The target is competence transcription factor (CTF) from Bacillaceae.

Target sequence: MKVKENYIIHPDFMYIFGVFDRNAKLCTIVRELNRTFIVDKSPLEILNDSIRCIGFDLRGAMKTAQLFLGNKHMCPVMINPIHKICVFPNKSAKHPDAMWFNPTHIIRTNTLRRNTKVEFSNGLVIIVPSKLYSFNHKLQTADQYMKMTNRITNNPPTIKKGPKKGA

Starting minibinder sequence: MYRKISKKEKDNPEKFLNVLIDLFFNLQFLARVGGASKRYIRKELKEVKKELKKYYKKYGRSEDGDDLEDRVDDLLELLR

Predicted starting complex, target first:
Amino acid sequence: MKVKENYIIHPDFMYIFGVFDRNAKLCTIVRELNRTFIVDKSPLEILNDSIRCIGFDLRGAMKTAQLFLGNKHMCPVMINPIHKICVFPNKSAKHPDAMWFNPTHIIRTNTLRRNTKVEFSNGLVIIVPSKLYSFNHKLQTADQYMKMTNRITNNPPTIKKGPKKGA
Amino acid sequence: MYRKISKKEKDNPEKFLNVLIDLFFNLQFLARVGGASKRYIRKELKEVKKELKKYYKKYGRSEDGDDLEDRVDDLLELLR
């Protein structure tokens, strides 16, 4: 299987996770809707490269998500707000075994033993080593975040000043 | 296998092999992180190997198919 040197996350992106090559270097399996390939960079390096391509950095993008979602552990990240590419991890973003997903292409999740079976729009299925409730919570949070950021993009923001709704 | 291969996929040699490759990398990851039991992963890898033999009968051997078979055998041995 051919190894790419670089990758910028594409809207067809479905998921990434780490794999070690013959020299014990952390590389990444990238699955797009129509192809799978290996990139000679770690998952975090790919995420950083992708967001830096549009002038931001991963640390800042994670802080933005925490601001809107309330300092949640394992927040989703808007990698590309122009193409609306959001990603979320199944565990701590700092963990080398974190898998990262594009919620846009997920159509169904089910329990499989102690894991989650994730089905995508192209019929692909992957087993994720997380419990269904935990995975679905992160997926729902990512869907919420995409909706929040989409509203801001379509309507220039007024920063919310706390609970003021009611009468 | 936790993911069945459709007739449409089996009728395309590239798609058939790519599904098997996707299955292998998922199982390899699960083995590395302890996400499933060795028994379960070995069972699924043996199913991948059976499907790879069907691929060979239908389309012949290829460099990518041989590489996948070697990787499957190596992982099965590691999980003994």
């Amino acid at each position: 299987m051919k190894v790419k040197e670089n990758y910028i996350i594409h809207p067809d992106f479905m998921y990434i996770f780490g794999v070690f090559d013959r020299n014990a270097k952390l590389c990444t399996i990238v699955r797009e809707l129509n192809r799978t390939f290996i990139v000679d960079k770690s998952p975090l390096e790919i995420l950083n490269d992708s967001i830096r391509c549009i002038g931001f950095d991963l640390r800042g993008a994670m802080k933005t998500a925490q601001l809107f979602l309330g300092n949640k552990h394992m927040c989703p990240v808007m990698i590309n707000p122009i193409h609306k590419i959001c990603v979320f991890p199944n565990k701590s973003a700092k963990h080398p075994d974190a898998m990262w997903f594009n919620p846009t292409h997920i159509i169904r999740t089910n329990t499989l033993r102690r894991n989650t079976k994730v089905e995508f729009s192209n019929g692909l299925v992957i087993i994720v080593p997380s419990k269904l409730y935990s995975f679905n919570h992160k997926l729902q949070t990512a869907d919420q975040y995409m909706k929040m950021t989409n509203r801001i993009t379509n309507n220039p923001p007024t920063i919310k000043k706390g609970p003021k709704k009611g009468a | 296998m936790y993911r069945k291969i459709s007739k449409k996929e089996k009728d395309n040699p590239e798609k058939f092999l790519n599904v098997l490759i996707d299955l292998f990398f998922n199982l390899q990851f699960l083995a590395r992180v302890g996400g499933a039991s060795k028994r379960y992963i070995r069972k699924e890898l043996k199913e991948v190997k059976k499907e790879l033999k069907k691929y060979y009968k239908k389309y012949g051997r290829s460099e990518d198919g041989d590489d996948l078979e070697d990787r499957v055998d190596d992982l099965l041995e590691l999980l003994r």

All structures and binding outcomes here are computed predictions, not measurements.

## Design 1: R32L and A36H

With R32L and A36H introduced into the binder, its predicted affinity falls sharply. In the starting design, R32 forms a salt bridge with target D97, hydrogen-bonds to the backbone of target G18 and rests against target F20, while A36 only grazes target N115. The variant has no reliable pose. Leucine cannot make either polar bond, so R32L is the likelier cause, though the edits are not separated. The starting design remains the current lead.

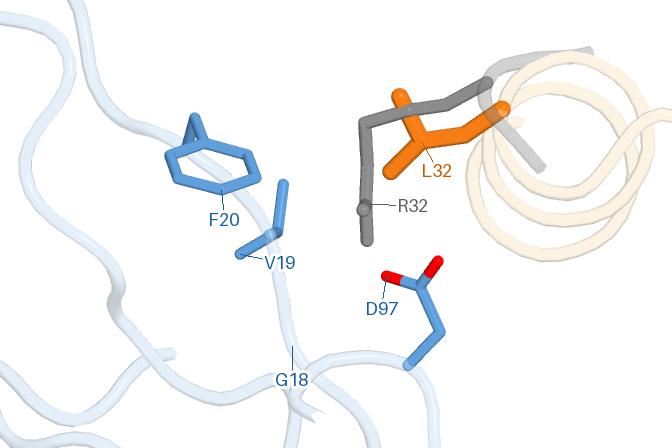
R32L, with the variant overlaid on the earlier pose, showing the old side chain in gray, the new one in orange and target G18, V19, F20 and D97 in blue. These views use one predicted model apiece and draw its polar contacts as dashes; the description keeps to bonds found in a majority of the models.

## Design 2: F29M and V33R

Together, F29M and V33R are predicted to be binding-neutral. Methionine keeps the ring's contacts with target F17, M99 and P129 but loses D97. The new arginine reaches target F17 and hydrogen-bonds to the backbone of G18 and D97. The pose also shifts, and binder R3 loses its contacts, so gains and losses may cancel. Neither edit is kept.

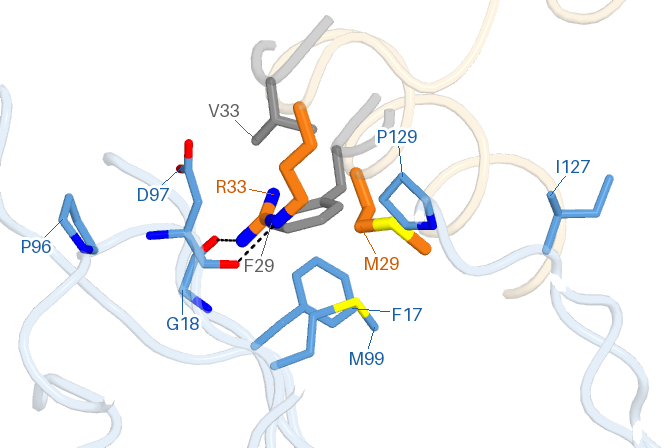
F29M and V33R beside target F17, G18, D97, M99 and P129.

## Design 3: R3M and N26H

With R3M and N26H, modelled binding comes out far weaker than for the current lead. Position 3 trades target V125 and a hydrogen bond to the G123 backbone for contact with L124. Histidine at 26 keeps the bond to the backbone of target I127, but leans on F17 and I126 instead of I126 and I127. Either change could be responsible, and both are dropped.

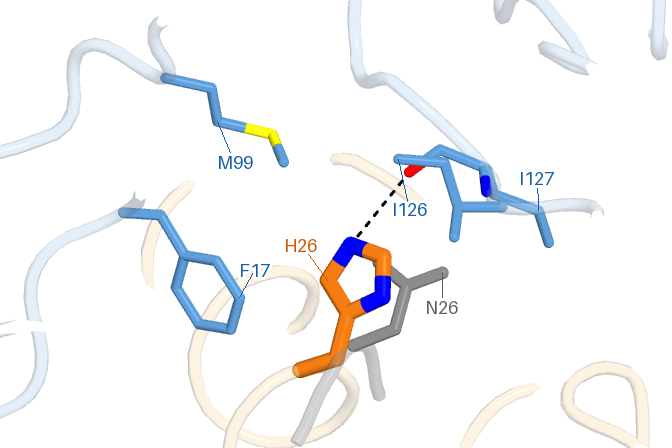
N26H among target F17, M99, I126 and I127.

## Design 4: Y2K and N26Q

With Y2K and N26Q in place, computed affinity drops steeply. In the current lead, Y2 lies against target V125 and I127, and N26 bonds to the I127 backbone. The variant cannot be placed with confidence. Lysine may suit that hydrophobic patch poorly, and the longer glutamine may misplace its amide. The current lead stands.

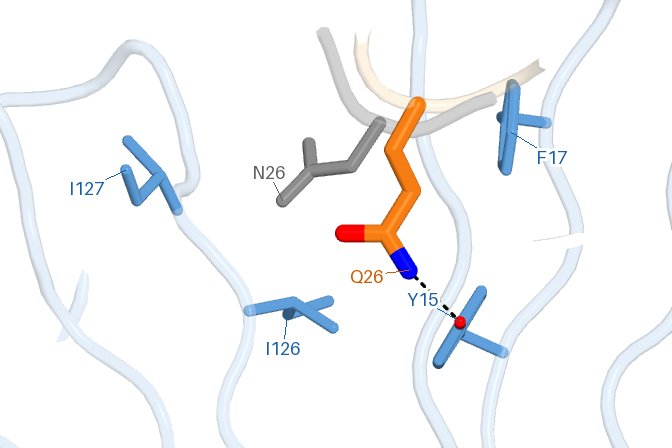
N26Q near target Y15, F17, I126 and I127.

## Design 5: Y2F and Y40W

Y2F with Y40W is a predicted gain for binding. Phenylalanine covers target V125 and I127 as tyrosine does, suggesting that this nonpolar patch has no need of the hydroxyl. Tryptophan, in the binder's third helix, keeps target R113 but loses I127. These contacts do not explain the gain or show which edit supplies it. Both edits are carried forward, and this design becomes the current lead.

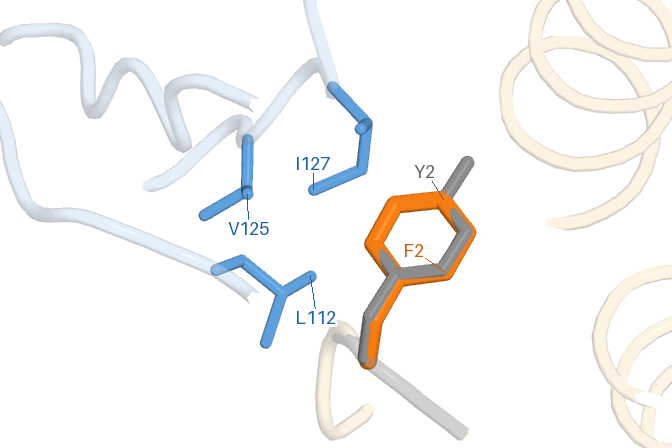
Y2F beside target L112, V125 and I127.

## Design 6: R3L and D64I

With R3L and D64I, predicted binding is far weaker than for the current lead. Leucine stays against target V125 but cannot bond to the G123 backbone. D64, in the binder's fourth helix, hydrogen-bonds to the backbone of target M1, whereas isoleucine finds no lasting contact. Each edit removes a polar link, and this design alone cannot say which matters. Neither is kept.

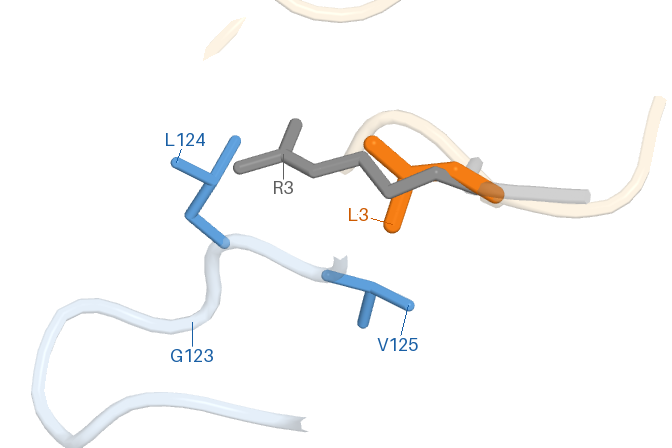
R3L next to target G123, L124 and V125.

## Design 7: F2I and F29Y

Once F2I and F29Y are introduced, modelled affinity falls a long way. Isoleucine still touches target V125 and I127. Tyrosine keeps the contacts of F29 and adds hydrogen bonds to target N90 and the D97 backbone, while binder R3 loses its bond to target G123. The contacts do not readily explain so large a loss, although new hydrogen bonds need not repay the cost of stripping water from a hydroxyl. Both edits are discarded.

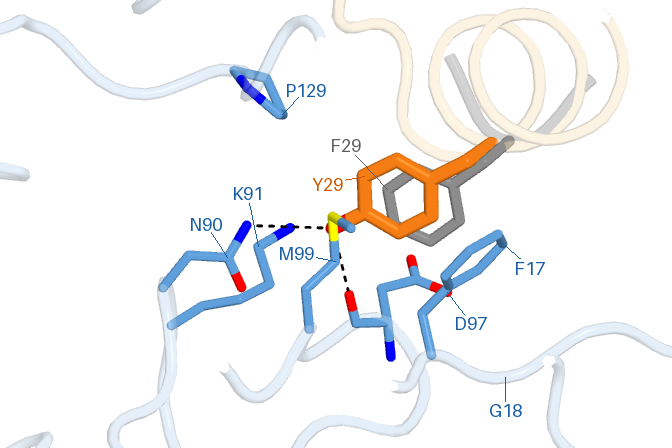
F29Y surrounded by target F17, N90, D97, M99 and P129.

## Design 8: R3L and I21L

R3L with I21L is computed to be binding-neutral. Leucine at 3 gives up the bond to target G123 and lies along L124 and V125, while position 21 touches target M1 as before. Since R3L is tolerated here, D64I becomes the likelier source of the loss in design 6. The current lead is unchanged.

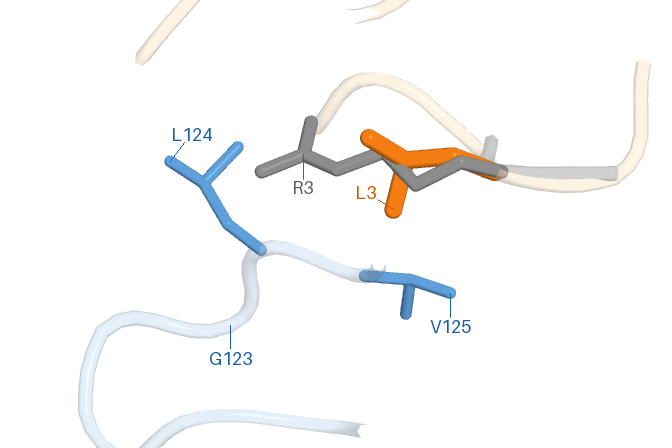
R3L alongside target G123, L124 and V125.

## Design 9: F25Y and A36G

With F25Y and A36G, predicted binding comes out about equal to that of the current lead. Tyrosine keeps target M1 and I29 and exchanges F17 for V19, while glycine loses a faint contact with target N115. Position 25 appears to accept another aromatic ring of similar size. Neither edit is carried forward.

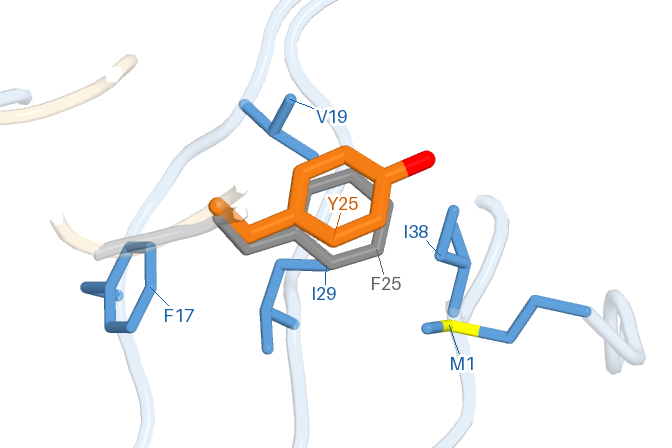
F25Y with target M1, F17, V19, I29 and I38.

## Design 10: F25I and N26H

With F25I and N26H introduced, expected affinity falls sharply. In the current lead, these neighbours on the second helix reach different parts of the target: F25 meets M1, F17 and I29, and N26 meets I126 and I127. No dependable pose emerges for the variant. N26H has now appeared in two large losses, which casts suspicion on it, though removing the ring at 25 may also hurt. Both edits are dropped.

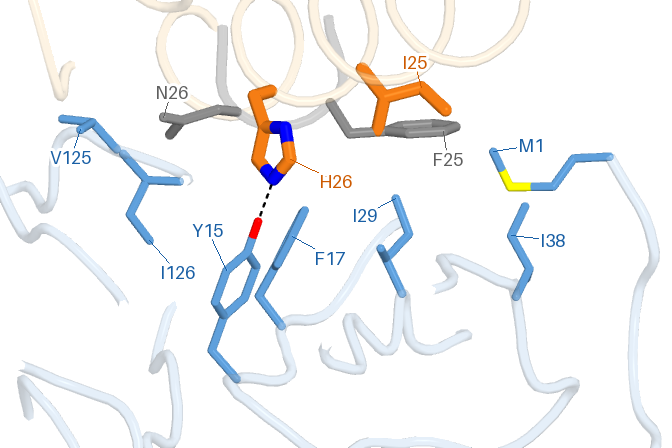
N26H and F25I near target M1, F17, I29 and I126.

## Design 11: R32I and W40L

R32I with W40L is a large predicted loss for binding. The variant's placement is uncertain, but isoleucine cannot reproduce the arginine's bonds to target D97 and G18, and leucine offers target R113 less surface than tryptophan. As in design 1, a hydrophobic replacement for R32 accompanies a steep drop, suggesting that its polar bonds matter. The current lead stays.

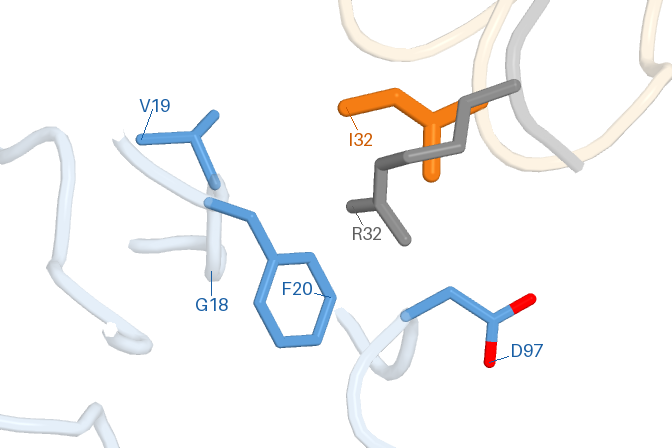
R32I beside target G18, V19, F20 and D97.

## Design 12: F25V and F29H

With F25V and F29H, computed binding is far weaker than for the current lead. Valine keeps target F17 and I29 but no longer reaches M1, and histidine keeps target F17, M99 and P129 but loses D97. Binder I21 also parts from target M1. A smaller side chain and a more polar ring probably cover this largely hydrophobic surface less well. Neither edit is kept.

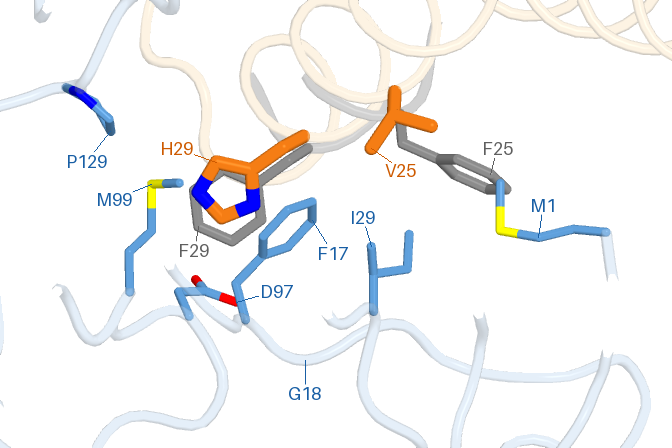
F29H and F25V among target M1, F17, I29, D97, M99 and P129.

## Design 13: F25W and F29L

With F25W and F29L in place, predicted affinity falls, though less steeply than in the previous design. Tryptophan spreads across target M1, V19, I29 and I38, leaving F17. Leucine holds target F17 and M99 but loses D97 and P129, and binder F2 slips off target V125. Extra bulk at 25 may fail to make up for thinner coverage at 29. The current lead is retained.

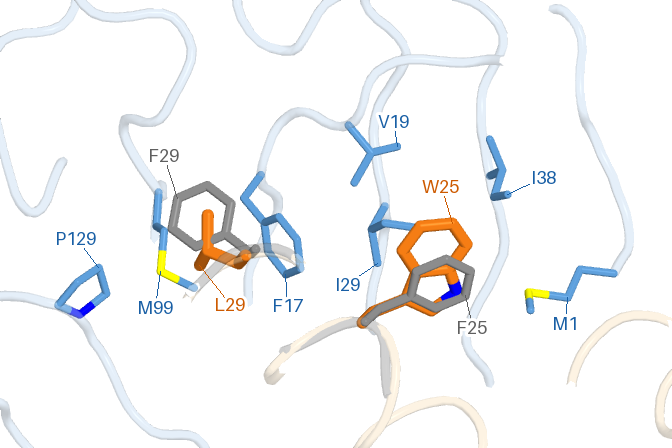
F25W and F29L with target M1, F17, V19, I29, I38, M99 and P129.

## Design 14: R3S and R32Y

R3S with R32Y is a heavy loss for modelled binding. The current lead's arginines bond to the target backbone at G123 and G18 respectively, and the variant yields no trustworthy pose. Design 8 suggests that R3 is replaceable, so suspicion falls mainly on tyrosine at 32, which cannot form the salt bridge to target D97. Serine's small size may contribute too. Both edits are discarded.

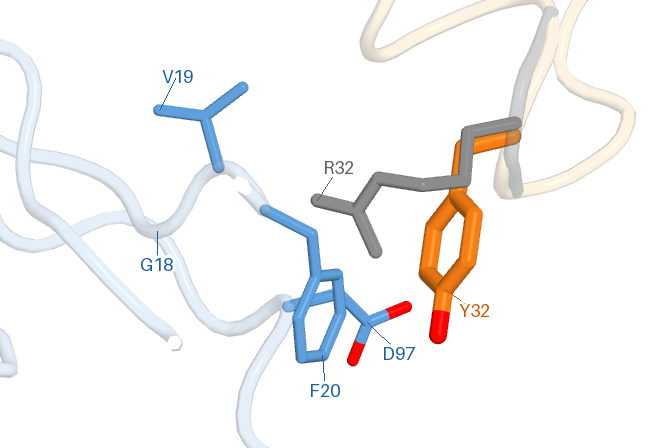
R32Y near target G18, V19, F20 and D97.

## Design 15: R3M and N18L

With R3M and N18L, predicted binding comes out stronger than for the current lead. N18 has no stable contact, but leucine there reaches target R31, R35 and T36, plausibly using the nonpolar parts of their side chains. Methionine at 3 gives up the bond to target G123 and settles against L124 and V125. The new patch at 18 is an appealing explanation, though neither edit is tested alone. R3M also occurs in design 3, which further implicates N26H in that loss. R3M and N18L both join the current lead.

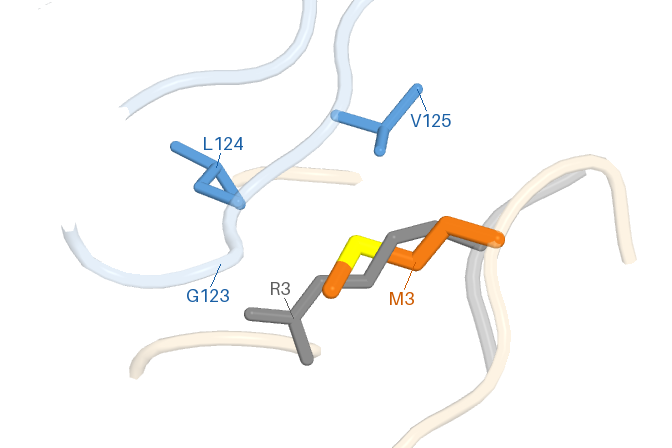
R3M beside target G123, L124 and V125.

## Design 16: D22L and V33I

With D22L and V33I introduced, computed affinity drops sharply. In the current lead, D22 forms a salt bridge with target R31 and a hydrogen bond with target T36, while V33 sits against target D97 and P129. The variant has no convincing pose. Losing the aspartate's polar bonds seems a likelier cause than slightly enlarging the valine. Neither edit is kept.

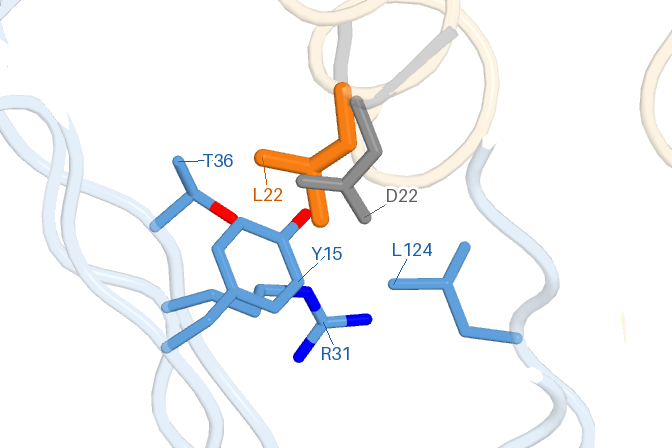
D22L, with the variant overlaid on the earlier pose, near target Y15, R31, T36 and L124.

## What the predictions favor

The best design overall is design 15, which carries Y2F, R3M, N18L and Y40W. It is predicted to bind far better than the starting design, with a confidently modelled interface.

Final sequence: MFMKISKKEKDNPEKFLLVLIDLFFNLQFLARVGGASKRWIRKELKEVKKELKKYYKKYGRSEDGDDLEDRVDDLLELLR

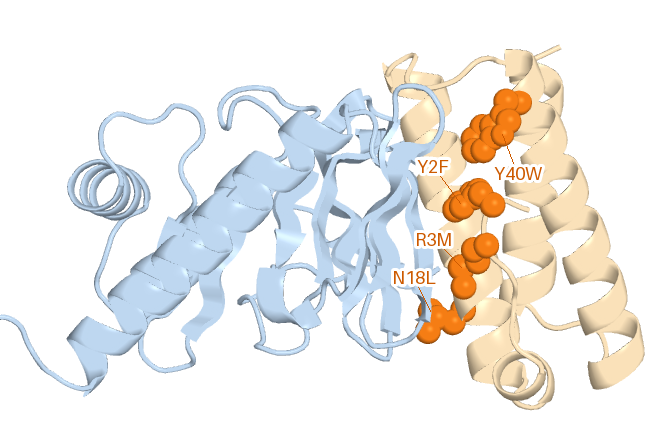
The final complex, with the target in pale blue, the binder in pale orange and the side chains that differ from the start as orange spheres.

The binder's second helix carries most of the interface. The predictions favor an aromatic ring at 25, against target M1 and I29, and phenylalanine at 29, against target F17, M99 and P129. Around these rings they favor specific polar side chains: aspartate at 22 for target R31 and T36, asparagine at 26 for the backbone of target I127, and arginine at 32 for target D97 and G18.

Hydrophobic side chains extend this core. The favored combination has leucine at 18, with phenylalanine at 2 and methionine at 3 along the target strand from L124 to I127. Tryptophan at 40 has no steady target contact in the final model, so its contribution is uncertain.

The predictions argue against replacing binder D22 or R32 with uncharged residues, enlarging N26, or putting small branched side chains at 25. Replacing binder D64 also looks risky, although its hydrogen bond is absent from the final model. Because every edit is tested as part of a pair, these preferences for single positions remain inferences.